Engineer: The target is an inhibitor I9 domain-containing protein from Psathyrellaceae, possibly one domain of it: MSETGKFIVVFKDGVTSAQIDDYASKVNQAGGDVKNRFDQSGGILNGFSATIPTSFLGNLQGDDLISYIEPDGVVTTQAL

The starting design is a 79-residue minibinder: SLRRFRVTITFRIDPEEAGLPEFARRLGFPMTVTVDGDRATAVFLFATEDEGEDDVANRALAELALLRKRHREELARLQ

Computed backbone of the complex, before any changes:
Amino acid sequence: MSETGKFIVVFKDGVTSAQIDDYASKVNQAGGDVKNRFDQSGGILNGFSATIPTSFLGNLQGDDLISYIEPDGVVTTQAL
Amino acid sequence: SLRRFRVTITFRIDPEEAGLPEFARRLGFPMTVTVDGDRATAVFLFATEDEGEDDVANRALAELALLRKRHREELARLQ
């Protein structure tokens, strides 16, 4: 299995949700898993969270539509 | 019924991000950020009627990513 990591992908202003759909599809086709979209209905950020094969990160980082990619944080959720 | 959640995100930061706690407070972001060296912790408290753990975790991730984006933009303007 290829090594994957968890990342937040952030796109430049002006990038459309259709373009983000295309990139989400590319991540899934490369063996990743897009977890959450931040750009859809009530969305606050042109981006998504995903597990992404490290071999595929170069393709995304080289894309002119992407502003940056950062590692995802460690999330703990507690019902109170 | 009303559900309450605490979401905690621990993440690595660049040295230029040491100002995130003050920046989050100044702009009224819905989290408390603390910094310890090259790591930071963001804590969110949610009260919601219909959301579960995955929903609130996703909201927290989006808010943190937005905070960091805004902070990067501010730092770029100061150059």

Where do they meet?

Analyst: Every structure and outcome here is a computed prediction, with no laboratory measurement behind it. The binder's first strand pairs with the target's C-terminal stretch through backbone hydrogen bonds to V74, T76, Q78 and L80. Its second helix covers a hydrophobic patch around target F38, I44 and L45. Further along that helix, binder R68 and R72 form salt bridges with target E70, and binder K69 with target D13.

Engineer: Changes always refer to binder positions. What does I9→W do? The isoleucine rests against target G73 and V75.

Analyst: It gives a predicted gain and is carried forward. Tryptophan keeps those contacts and also reaches target D72 and V74, while binder L61 shifts from target V75 toward I8 and D72. The broad ring probably helps by covering more surface.

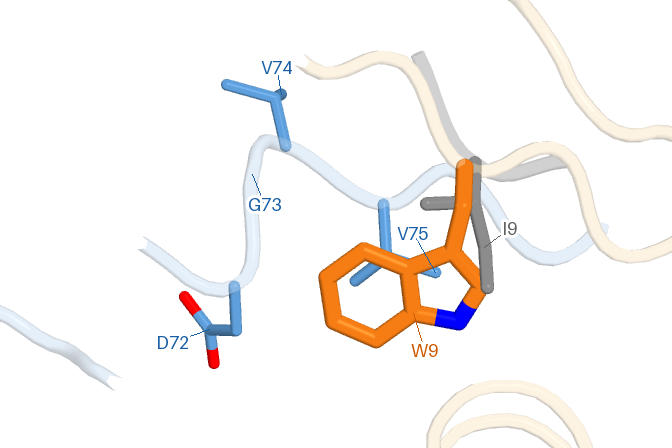
I9→W beside target D72, G73, V74 and V75, with the old side chain gray, the new one orange and target residues blue. Here and below, any dashes link polar atoms that lie close in one sampled model; only those that persist from model to model count as bonds in the text.

Engineer: What about adding L61→R, where the leucine now touches target I8 and D72?

Analyst: That is a large predicted loss, so leucine stays. Arginine retains both contacts, touches target F38 and forms a salt bridge with D72, none of which explains the loss. It may compete for space with binder W9, which also lies against target D72.

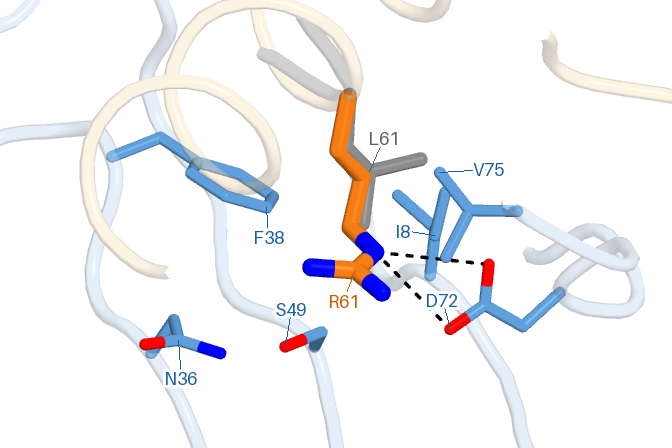
L61→R among target I8, F38, D72 and V75.

Engineer: And F5→W + L64→R? F5 lies on target T77 and A79, while L64 has no lasting target contact.

Analyst: The prediction is essentially level, and neither is kept. Binder W5 adds target Q78, and binder R64 pairs with target E70. Binder R68 gains a salt bridge to that glutamate as R72 loses one, so the arginines may largely be sharing a single partner.

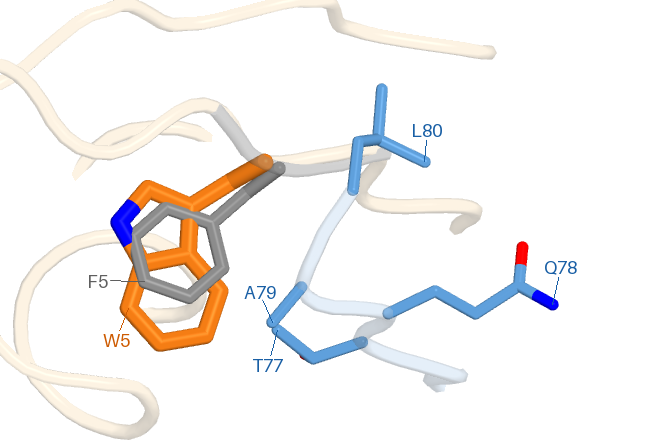
F5→W beside target T77, Q78, A79 and L80.

Engineer: How does R4→Y fare? The arginine leans on target L80 and shares a backbone hydrogen bond with it.

Analyst: By the model, this variant is much less likely to bind. Tyrosine preserves both interactions, although elsewhere some packing on target T77, D72 and I8 gives way to other contacts. There is no clear explanation in those shifts.

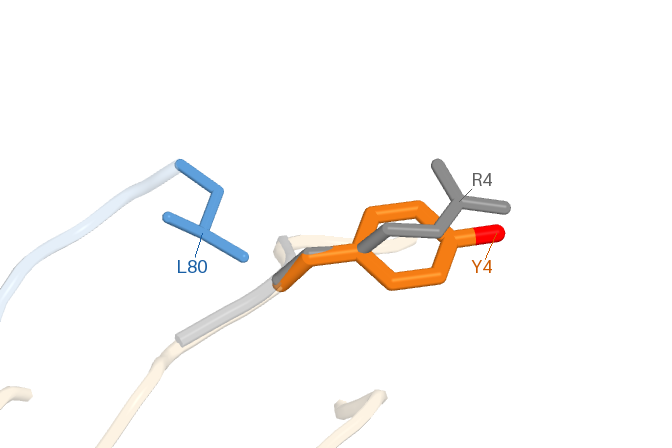
R4→Y next to target L80.

Engineer: Take V7→A + T10→N + D14→Y + R72→I. V7 grazes target V75 to T77, and T10 bonds to the backbone of target V74. D14 sits near the like-charged target E70, while R72 pairs with that glutamate and touches target Y68.

Analyst: Together they are expected to hurt badly. No reliable bound arrangement emerges, so there are no new contacts to read. Trimming a strand side chain and removing a salt bridge could both contribute.

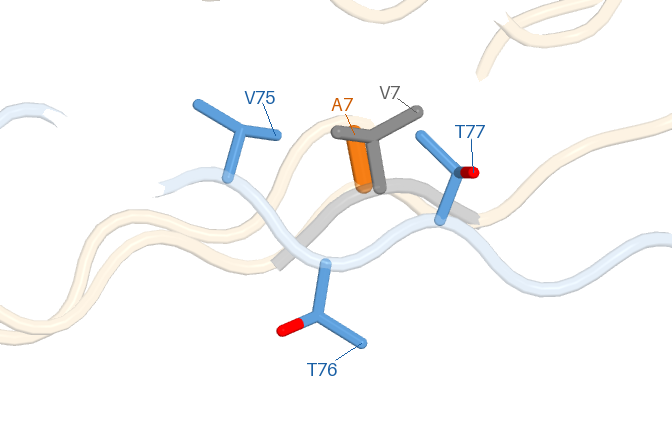
V7→A near target V75, T76 and T77.

Engineer: What about W9→I + L61→R? W9 covers target D72 through V75, and L61 touches target I8 and D72.

Analyst: The pair is expected to help, and it becomes the best design so far. The restored I9 touches target G73 and V75, while binder R61 lies along target F38 and V75 and forms a salt bridge with D72. The same arginine fares poorly beside W9, so its value depends on position 9. Isoleucine plausibly leaves it room to settle.

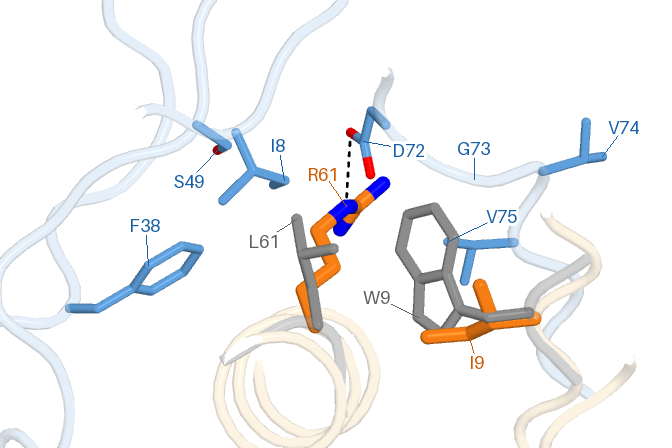
W9→I + L61→R with target F38, D72, G73 and V75.

Engineer: On that design, what does E63→W do? The glutamate touches target I44.

Analyst: It makes no appreciable predicted difference, and E63 stays. Tryptophan also touches only target I44, suggesting that its extra bulk finds little more to cover.

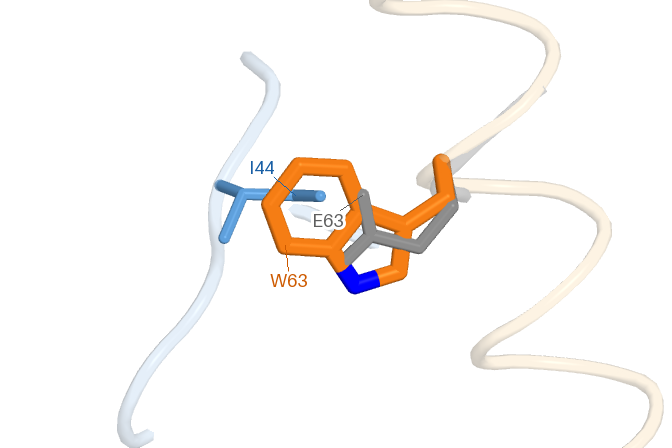
E63→W beside target I44.

Engineer: And E53→L, at a helix position resting on target T77?

Analyst: Binding looks about as likely as before in the model, so E53 remains. Leucine makes the same contact, which apparently does not require a negative charge.

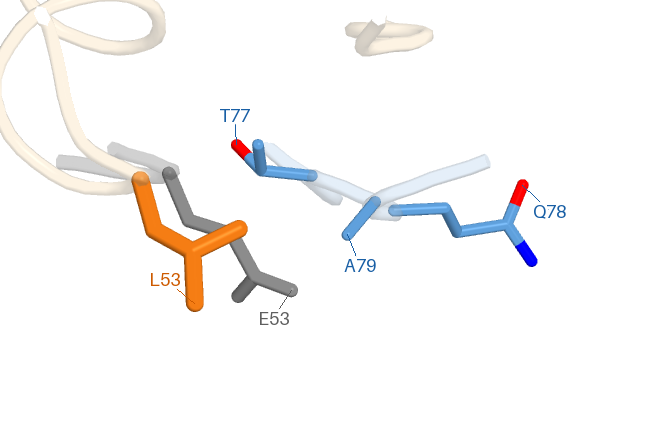
E53→L near target T77, Q78 and A79.

Engineer: Consider F5→Y + R61→M + R72→L + A76→R. F5 touches target A79, the two arginines pair with target D72 and E70 respectively, and A76 has no consistent partner.

Analyst: The result is a large predicted loss. Binder Y5, M61 and L72 preserve the old packing, but both salt bridges vanish, along with the hydrogen bond from position 72 to target Y68. Binder R76 merely brushes target S67. The missing charge pairs are the likeliest cause, though no change is isolated.

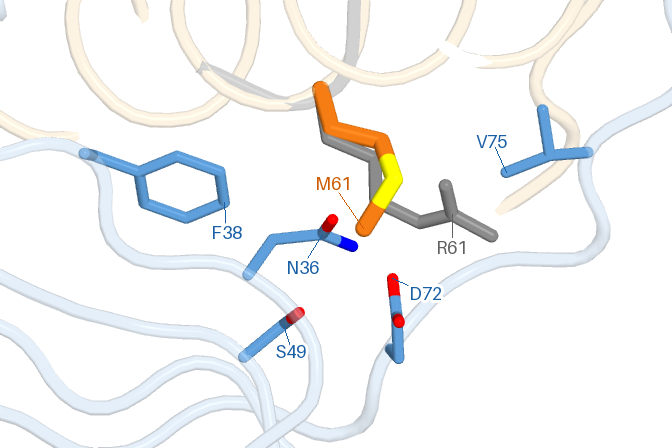
R61→M among target N36, F38, D72 and V75.

Engineer: What happens with R4→E + I9→L + E53→P + L66→M? On the target, R4 touches L80, I9 touches G73 and V75, E53 touches T77, and L66 touches I44.

Analyst: The model makes binding far less likely. Binder L9 loses target G73, M66 adds target L45, and the other two keep their partners. Proline may strain the helix, and reversing the charge at position 4 may matter, but their effects cannot be separated.

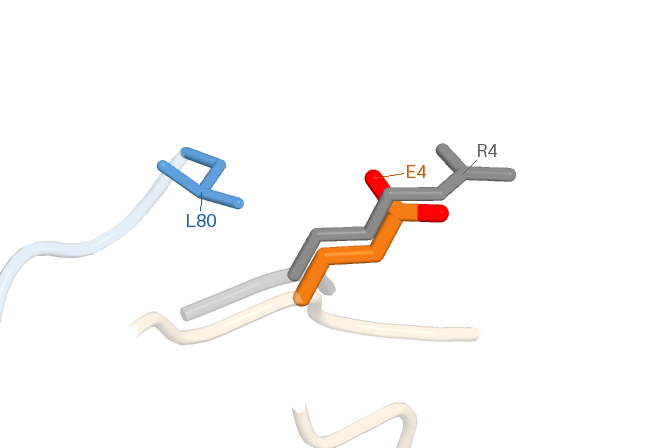
R4→E next to target L80.

Engineer: And R4→Q + F11→L + R61→S + R72→P? R4 holds target L80, F11 skims target G73, and R61 and R72 bridge to target D72 and E70.

Analyst: This is expected to hurt severely, and the binder has no dependable predicted placement. Neither serine nor proline can supply those salt bridges, and proline may also disrupt the helix backbone.

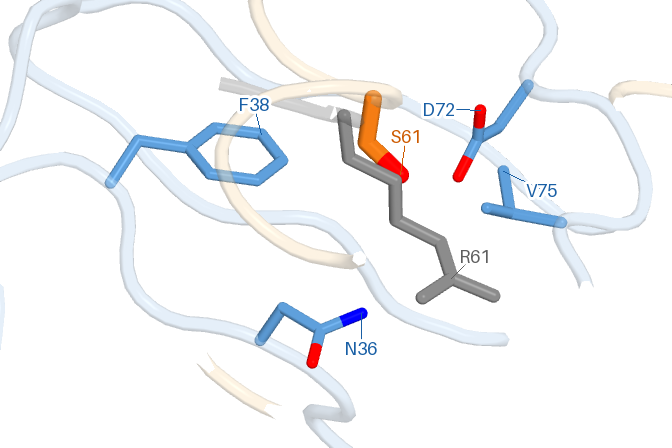
R61→S near target N36, F38, D72 and V75.

Engineer: How about L2→R + T10→I + R12→P + L27→R? Only T10 has a steady contact, its backbone bond to target V74.

Analyst: That brings a predicted gain, and all four join the best design so far. Binder I10 keeps the backbone bond, P12 meets target P71, and neither new arginine engages the target steadily. The proline contact and isoleucine's preference for strands are plausible contributors, but the credit belongs to the set.

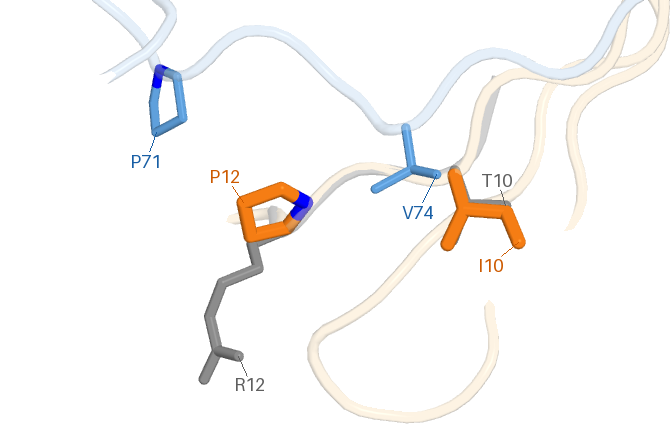
T10→I + R12→P beside target P71 and V74.

Engineer: From there, what does K69→Y do? The lysine forms a salt bridge with target D13 and touches target L45.

Analyst: It is expected to hurt, so K69 stays. Tyrosine lies against target V10, L45 and Y68, with hydrogen bonds to D13 and Y68. The wider contact apparently fails to make up for the lost charge pair, perhaps because binder E73 also puts negative charge near target D13.

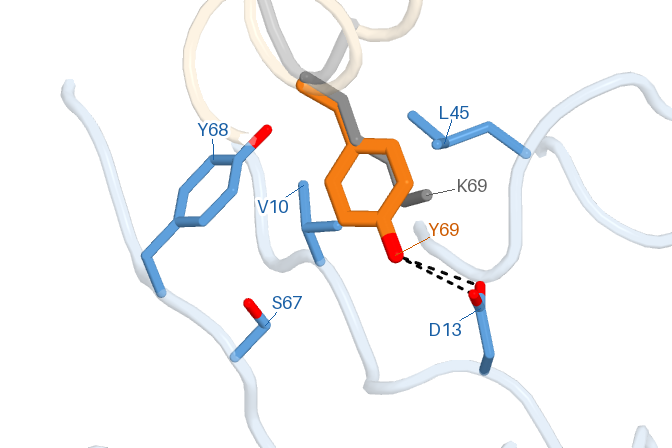
K69→Y among target V10, D13, L45 and Y68.

Engineer: Take R4→A + I10→W + E53→F + A57→V. R4 and I10 bond to the backbone of target L80 and V74, E53 touches target T77, and A57 only just reaches target V75 and T77.

Analyst: The variant is less likely to bind, by the model. The backbone bonds and the contact from position 53 survive. Binder V57 now presses on target V75, while R61 loses its contact there and N58 loses its hydrogen bond to target N36. Valine may be crowding its neighbours, though the other changes could contribute.

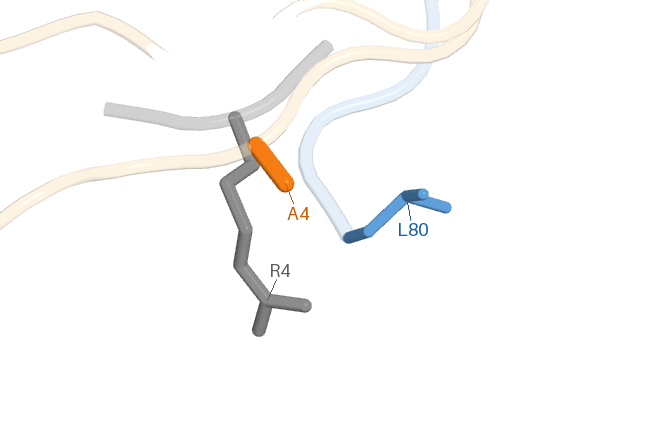
R4→A next to target L80.

Engineer: What about R4→W + T8→D + A62→F + R68→V? R4 and T8 pair with target L80 and T76, A62 sits on target F38 and I44, and R68 bridges to target E70.

Analyst: A large predicted loss follows. The backbone pairing holds, and binder F62 adds target S41 and L45, but V68 cannot form the salt bridge. Binder P12 also leaves target P71, and R6 loses a hydrogen bond to target Q78. Lost charge, extra bulk under the helix and aspartate's poor fit to strands are all possible causes.

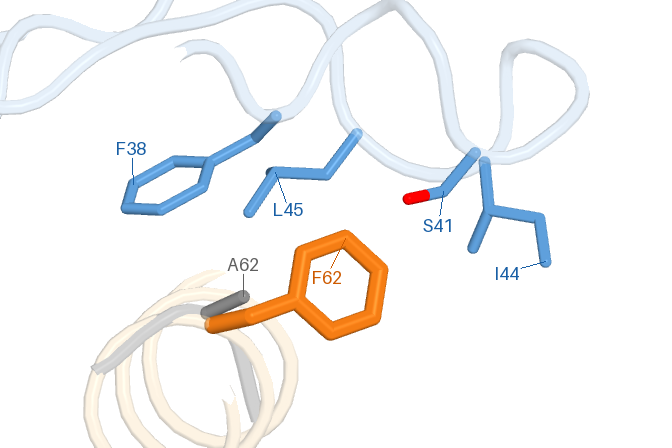
A62→F among target F38, S41, I44 and L45.

Engineer: And I10→Y + K69→Y? I10 bonds to the backbone of target V74, while K69 contacts target D13 and L45.

Analyst: The pair is a predicted loss. Binder Y10 keeps the backbone bond, and Y69 again trades the salt bridge for hydrogen bonds and wider packing. K69→Y alone could account for this, and Y10 does not rescue it.

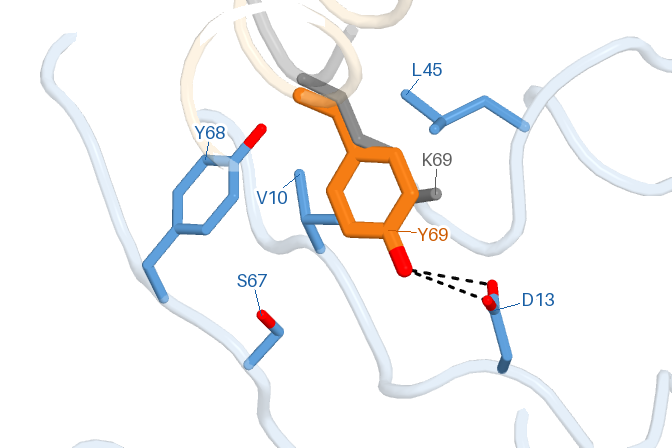
K69→Y with target V10, D13, L45 and Y68.

Engineer: What does R72→I do by itself? The arginine lies against target Y68 and pairs with target E70.

Analyst: Binding becomes less likely in the model. Isoleucine still touches target Y68 but gives up the salt bridge, which suggests that packing alone is insufficient here.

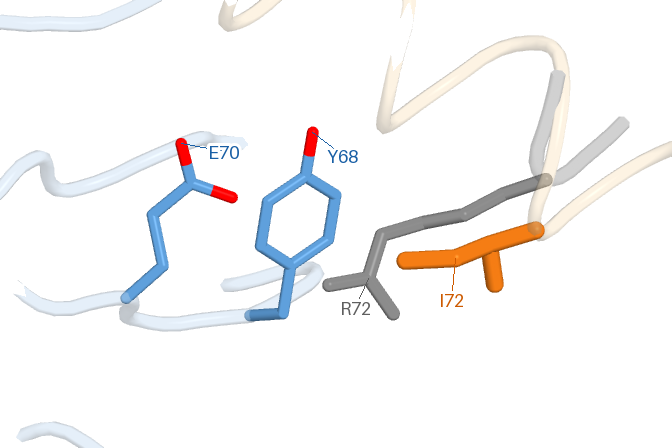
R72→I beside target Y68 and E70.

Engineer: Which design comes out best overall?

Analyst: It carries L2→R + T10→I + R12→P + L27→R + L61→R, with position 9 back at isoleucine. By the model, it has a confident interface and is far more likely to bind than the starting design. Its sequence is: SRRRFRVTIIFPIDPEEAGLPEFARRRGFPMTVTVDGDRATAVFLFATEDEGEDDVANRARAELALLRKRHREELARLQ

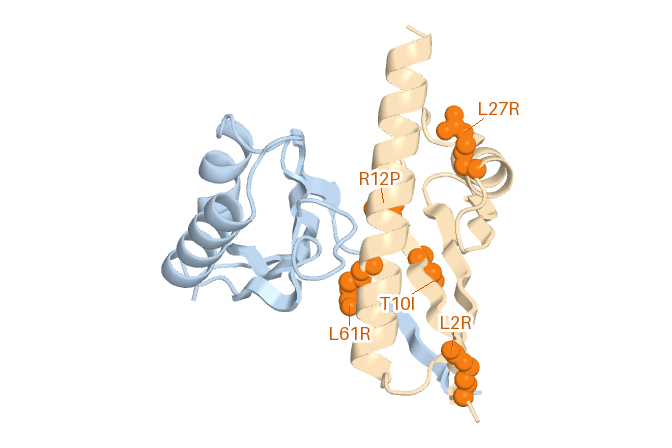
The final complex, with the target pale blue, the binder pale orange and side chains that differ from the start as orange spheres.

Engineer: So what does this target want from a binder?

Analyst: The predictions favor a strand whose positions 4, 6, 8 and 10 pair with the backbone of target L80, Q78, T76 and V74. Hydrophobic binder F5, V7 and I9 pack alongside, and P12 meets target P71. Arginine is preferred to tyrosine at position 4, for unclear reasons.

On the helix, the favored design places small A62 and hydrophobic L66 over target I44, with N58 hydrogen-bonded to target N36. Long, positively charged side chains both pack and pair with the target's acids: binder R61 with target D72, R68 and R72 with target E70, and K69 with target D13. Single changes support the charges at 69 and 72, while the case for 68 rests on a combined variant.

The predictions argue against trading those charges for neutral packing, combining W9 with R61 and, less certainly, putting proline in the helix. Hydrophobic replacements at 53 and 63 bring no evident predicted benefit.